# Reading a nanobody's interface with UPF0102 protein DB30_00396

The starting design is a nanobody modelled against UPF0102 protein DB30_00396 from Myxococcota, with its CDR3 loop lying along a target strand.

Target sequence: MSKHDTRKRGRAGEDQAAALLLERGLEILDRNVTCAGAELDLIARDGETIVFVEVRSRADDLRGHPLETIDARKRSRLRRGATGWLVQRDLWERVPVRFDVVTLVGEHIQWLQDAF

Starting nanobody: EVQLVESGGGLVQPGGSLRLSCAASGFTISTANIAWFRQAPGKEREGVSGISLSAGRTYYADSVKGRFTISSDNAKNTVYLQMNSLRPEDTAVYYCARNLIVEINGRVHTRVLYWGKGTLVTVSS

This is the structural model for those sequences.
Amino acid sequence: MSKHDTRKRGRAGEDQAAALLLERGLEILDRNVTCAGAELDLIARDGETIVFVEVRSRADDLRGHPLETIDARKRSRLRRGATGWLVQRDLWERVPVRFDVVTLVGEHIQWLQDAF
Amino acid sequence: EVQLVESGGGLVQPGGSLRLSCAASGFTISTANIAWFRQAPGKEREGVSGISLSAGRTYYADSVKGRFTISSDNAKNTVYLQMNSLRPEDTAVYYCARNLIVEINGRVHTRVLYWGKGTLVTVSS
């Protein structure tokens, strides 16, 4: 149940993350897509680079850091999903790719670019 | 509806003290970032002090460090600014604001979501 509940609670955080990306000049390409068995939160374009953004919304984690809590299994799933998304669009190995993490704790947004 | 109502401003002599209050409604300050700004006549609005209750952090502009103290009372949903050793250059309209803190690769800047209406502080002989 926590996976599904996390997705629902993360919707408001995803809207905030998307707004920040747009404000910083990125273009939003997709949201909340499942690809190759992995859920991709936000997919954006930053110039020529396709950016896969993992959004984390934590109400009670005042000391958490995104990199410290993203385990290798989660990163592997996200890379697999990203590859699938790129292949579907004939972009695999044709564009630069980046993985970002956006963490929201209360009214603090932390955006770590090129996080893994 | 989100509201921020400042109070406690007034006329005070140099070296005196005032305590400003920022009463919040429409949201719970315990998960918010609240800051005080001020605007002197003919100048741009500037940040004075802030508190991030979710992060447990406070900050102060260099010009007020050691003289001003920001605090909160979650039960009253209110943020305070204790201003001591007041100087004529502290004369300004003081505004309470609800902020979004944005940190990109470790670099922090603040964006105001909502402004209060302001309270006038005059420091004069």

Numbering runs sequentially along each chain, not by an antibody scheme. All structures and binding effects here come from prediction, not measurement.

The binder's I101, E103 and N105 pair their backbones with the target's E107, I109 and W111. Binder L100, V102 and I104 rest against target I109, L20 and W111, respectively. Binder R98 and R111 form salt bridges with target E107 and E23. Each mutant is made from, and compared with, the best design so far.

## The target strand and its surroundings

Q: What does N33M in CDR1 do?

A: Predicted affinity falls sharply, and the mutation is dropped. N33 hydrogen-bonds to the backbone of target E107, whereas the mutant cannot be placed reliably on the target. Methionine is longer and lacks the amide, so it probably suits this polar spot poorly.

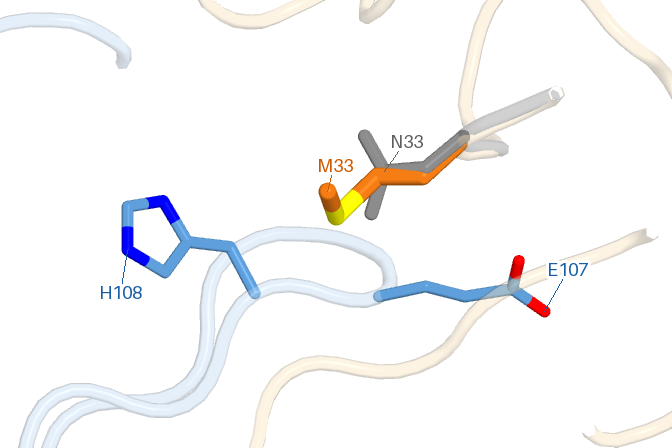
N33M is overlaid on the earlier pose near target E107 and H108, with the old side chain gray, the new one orange and target residues blue. Dashes in these pictures mark polar contacts in a single prediction; a bond that most other predictions lack is treated as absent in the text.

Q: How does V102I in CDR3 fare?

A: Predicted affinity rises, making this the best design so far. Both side chains lie against L20 on a target helix, and isoleucine's extra carbon may fill that hydrophobic space better. The gain comes despite lost packing of binder I104 with target Q113 and binder R111 with target E23.

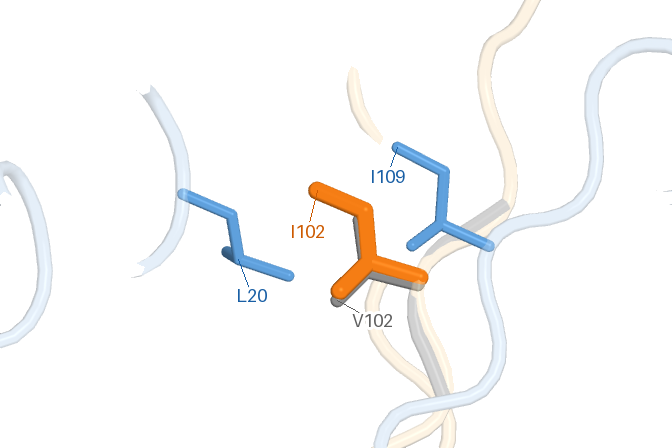
V102I is shown with target L20 and I109.

Q: What follows from G56F in CDR2 with L100G and I101L in CDR3?

A: By the model, this mutant is far less likely to bind, and it is discarded. No dependable complex emerges. G56 has no steady target contact, but glycine at 100 removes the side chain covering target E107 and I109, and leucine alters a strand-pairing residue beside target H108. Any of the mutations could be responsible.

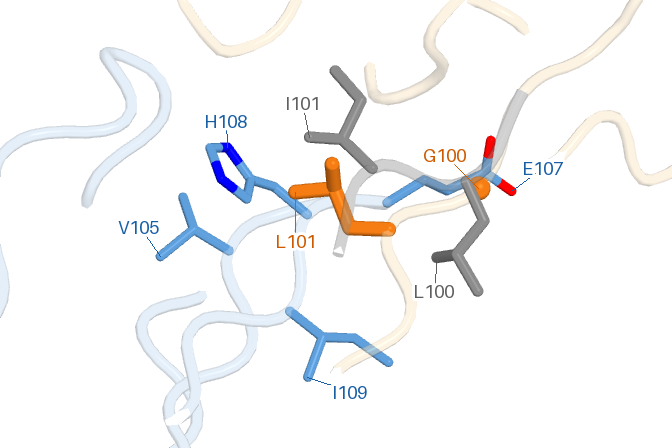
I101L and L100G are overlaid on the earlier pose near target V105, E107, H108 and I109.

Q: Does R57K in CDR2 change anything?

A: Predicted affinity stays about level, so R57 remains. Neither side chain touches the target consistently, and both are positive, which plausibly explains the indifference.

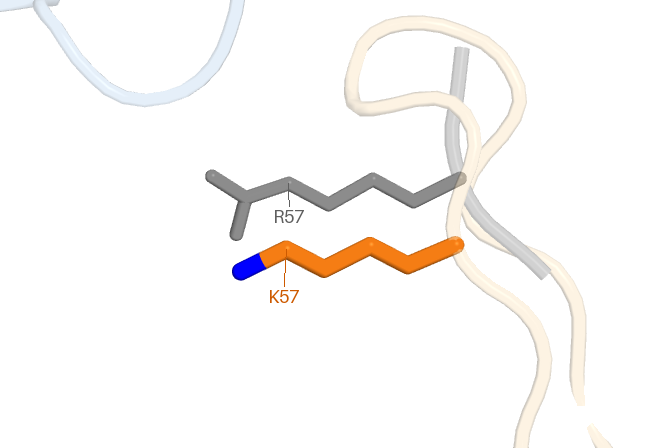
R57K is shown with no target residue close enough to draw.

Q: What about A32P in CDR1?

A: Predicted affinity drops steeply, and A32 stays. Alanine only grazes target E107, yet the mutant has no trustworthy placement. Proline restricts the backbone and removes its NH, so it may distort the loop.

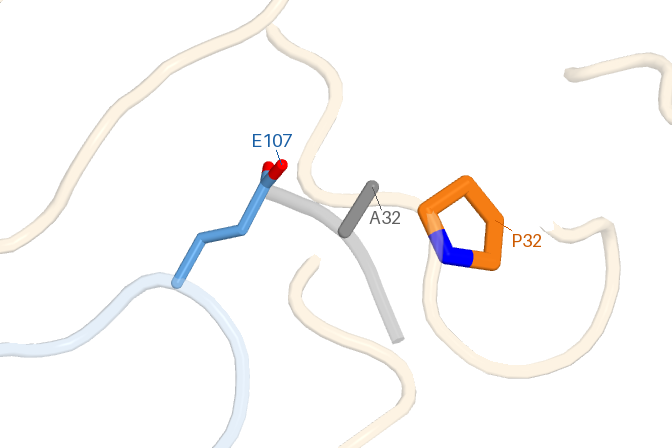
A32P is overlaid on the earlier pose beside target E107.

Q: How do L100W, I104Y and L113I work together in CDR3?

A: The mutant is less likely to bind, by the model, and is not kept. W100 extends leucine's contacts to target Q16, L104 and H108. Y104 still lies against target R24 and W111 and adds a hydrogen bond to R24, while binder position 113 stays marginal. However, binder N105 loses its hydrogen bonds to target W111 and Q113. The larger rings may gain local contact at the expense of strand pairing.

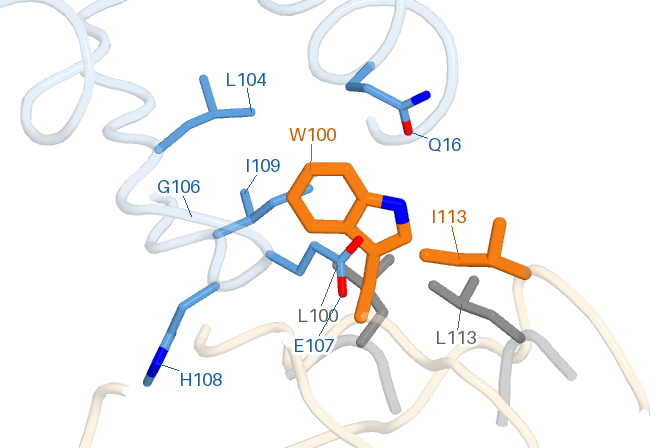
L100W and L113I are shown with target Q16, L104 and G106 through I109.

## Around the target's V105 to H108

Q: What comes of N33S, A55V and I101T, one in each CDR?

A: Predicted affinity goes up, and all three enter the best design so far. S33 keeps the hydrogen bond to target E107's backbone, nestles against that residue and bonds to it through its own backbone too. V55 meets target L62, V105 and H108, where alanine only brushed the L62 to G64 stretch. T101 preserves the strand pairing and contact with target H108.

Binder S52 also gains a hydrogen bond to target H108, and binder S54 one to target V105's backbone. CDR2 seems to settle closer, though no single mutation can take the credit.

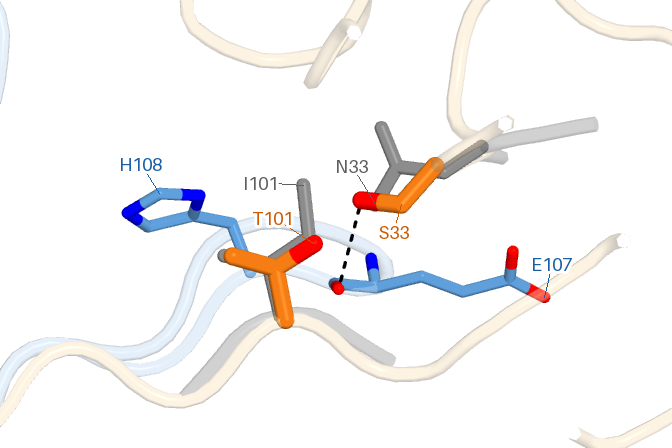
I101T and N33S are shown with target E107 and H108.

Q: What is the effect of V55M in CDR2?

A: Predicted affinity falls, so V55 stays. Methionine still reaches target V105 and H108 but loses L62. A compact, branched side chain may fit here better than a long, flexible one.

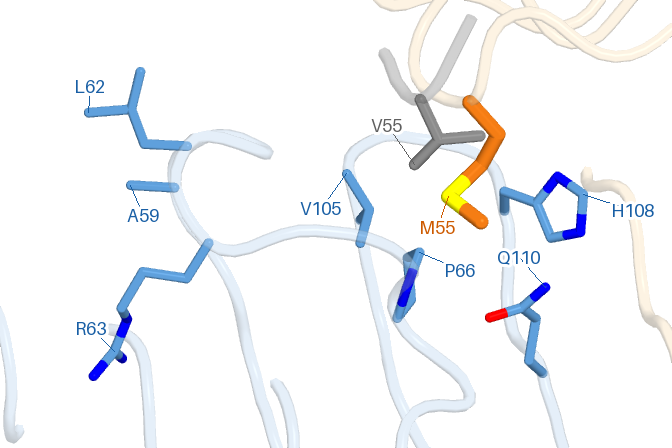
V55M is shown among target residues including L62, V105 and H108.

Q: What happens with S33N in CDR1 and S54G in CDR2?

A: A large fall in predicted affinity rules this mutant out. N33 makes the same kinds of contact with target E107 as serine. G54 loses the hydrogen bond and most of the contact with target V105, and binder S52 no longer sits snugly against target H108. CDR2 may loosen, but either mutation could be the cause.

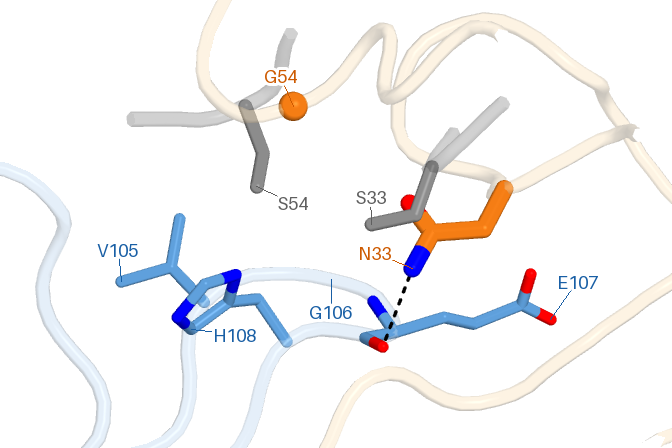
S33N and S54G are shown with target V105 through H108.

Q: And S33N paired with R57K?

A: The model rates this mutant far less likely to bind, and it is set aside. N33 again keeps the contacts with target E107. In this background R57 hydrogen-bonds to target L62's backbone, a link lysine loses. Sharing S33N with the previous mutant makes asparagine a suspect, although its contacts do not show why.

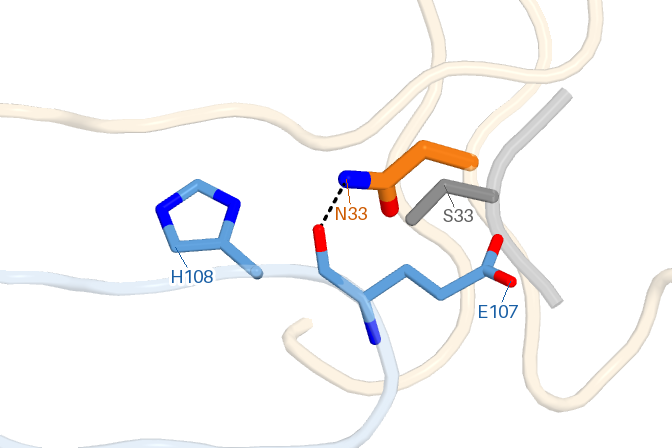
S33N is shown with target E107 and H108.

## CDR3 and the neighbouring loops

Q: How does A32I in CDR1 fare with T101L and I104D in CDR3?

A: Predicted affinity plunges, and none is carried forward. The model finds no reliable arrangement. Isoleucine adds bulk where alanine skims target E107, leucine replaces a strand-pairing threonine, and aspartate puts charge where I104 lies against target W111 and Q113. Each is a plausible liability.

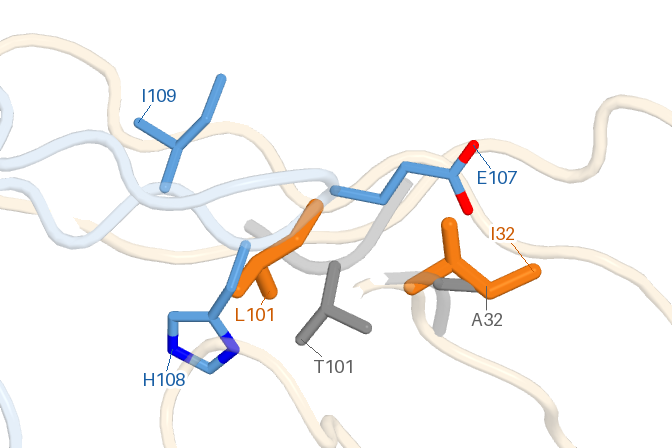
T101L and A32I are overlaid on the earlier pose near target E107, H108 and I109.

Q: What do R57L in CDR2 and T101G in CDR3 do?

A: This mutant is much less likely to bind, by the model, and is dropped. L57 gives up the bond to target L62 and only brushes target H108. G101 retains the backbone pairing but loses contact with that histidine, and binder S33 loses its bond to target E107's backbone. Glycine may leave the strand too flexible, though its effect is not isolated.

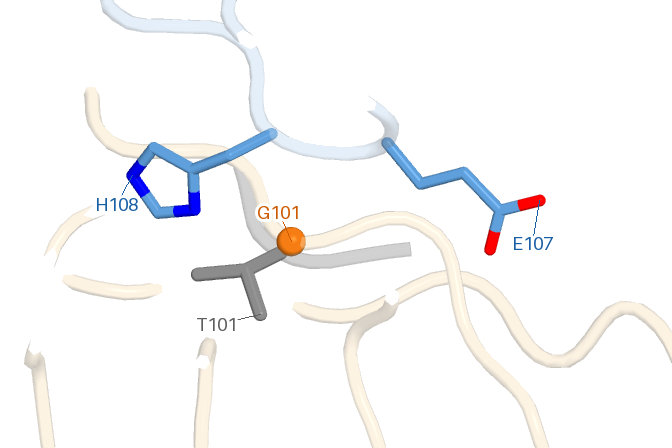
T101G is shown with target E107 and H108.

Q: What results from S54A and R57S in CDR2?

A: Predicted affinity is essentially unchanged, and the best design so far stands. A54 still touches target V105 without serine's hydrogen bond, and S57 trades the bond to target L62 for a faint contact with target H108. Neither bond appears essential.

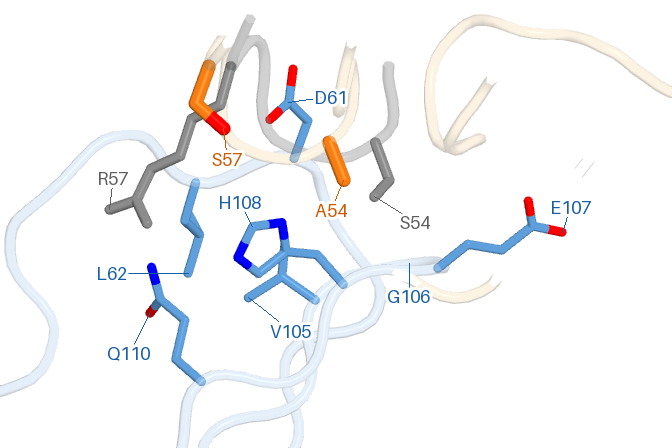
S54A and R57S are shown among target residues including L62, V105 and H108.

Q: How do L100Y and R111H in CDR3 turn out?

A: Predicted affinity declines, so neither is kept. Y100 retains contact with target E107 and I109 and adds a hydrogen bond to target Q16. H111, shorter than arginine and mostly uncharged, loses the salt bridge to target E23. Binder S33 also loses its bond to target E107's backbone. These losses may outweigh the new bond.

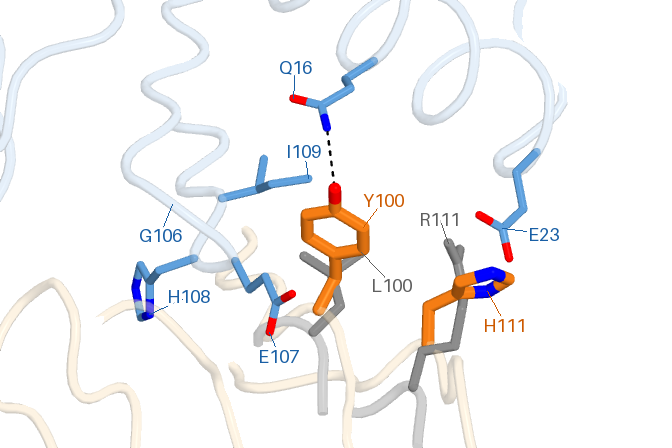
L100Y and R111H are shown among target residues including Q16, E23, E107 and I109.

Q: What does R57K in CDR2 do alongside N99V in CDR3?

A: Predicted affinity rises, and this becomes the best design so far. K57 loses the bond to target L62 and only skims target H108 and Q110. Position 99 hardly touches target E107 before or after, while binder I104 regains contact with target R24. The direct contacts explain little. Valine favors extended backbones and might steady CDR3, but N99V is never tested alone.

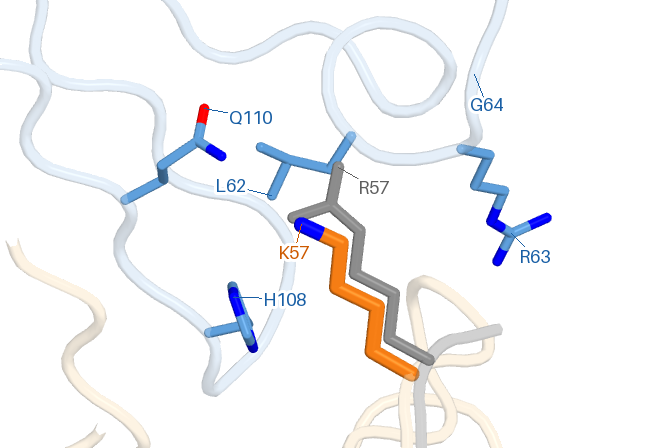
R57K is shown with target L62, R63, G64, H108 and Q110.

Q: What is the outcome of T101K in CDR3?

A: By the model, the mutant is less likely to bind, so T101 stays. Lysine keeps the backbone pairing with target E107 and I109 and the contact with target H108, so contacts alone do not explain the fall. Threonine and isoleucine both branch next to the backbone, which may support a strand better.

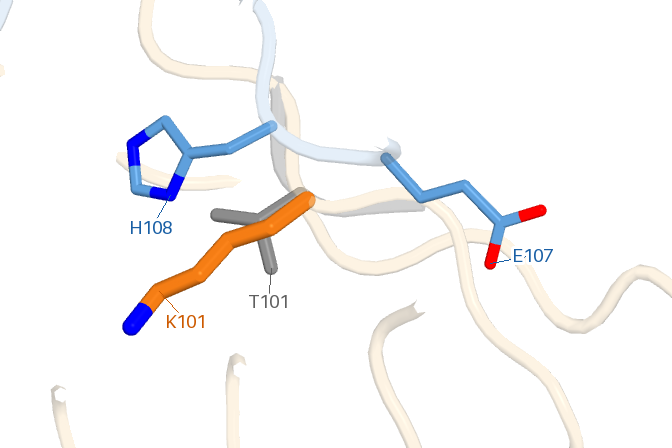
T101K is shown with target E107 and H108.

## The whole interface

The best design overall carries N33S, A55V, R57K, N99V, I101T and V102I. Its interface is confidently modelled, and its predicted affinity is far above the starting design's.

Final nanobody: EVQLVESGGGLVQPGGSLRLSCAASGFTISTASIAWFRQAPGKEREGVSGISLSVGKTYYADSVKGRFTISSDNAKNTVYLQMNSLRPEDTAVYYCARVLTIEINGRVHTRVLYWGKGTLVTVSS

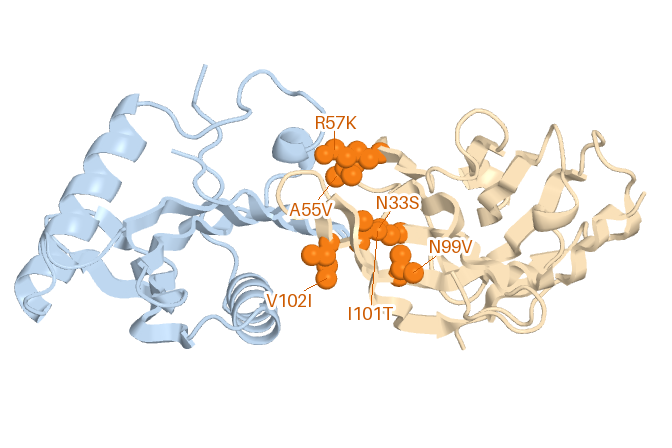
The final complex shows the target in pale blue and the binder in pale orange, with side chains that differ from the start as orange spheres.

Q: What does this target want from a binder?

A: The predictions favor a CDR3 whose positions 101, 103 and 105 pair with the target's backbone at E107, I109 and W111. Position 101 suits a branched residue such as threonine. Aliphatic side chains suit binder positions 100, 102 and 104, against target I109, L20 and W111, with isoleucine preferred to valine at 102. Arginines at binder 98 and 111 complement target E107 and E23.

Around target V105 to H108, the models favor small residues: binder S33, S52, serine or alanine at 54, and V55. Binder position 57 tolerates some variety.

The predictions argue against proline at binder position 32, methionine at 33 or 55, and lysine at 101. With less certainty, because they appear only in combinations, they also discourage glycine at 54, 100 or 101, leucine at 101, aromatic rings at 100 or 104, aspartate at 104 and histidine at 111.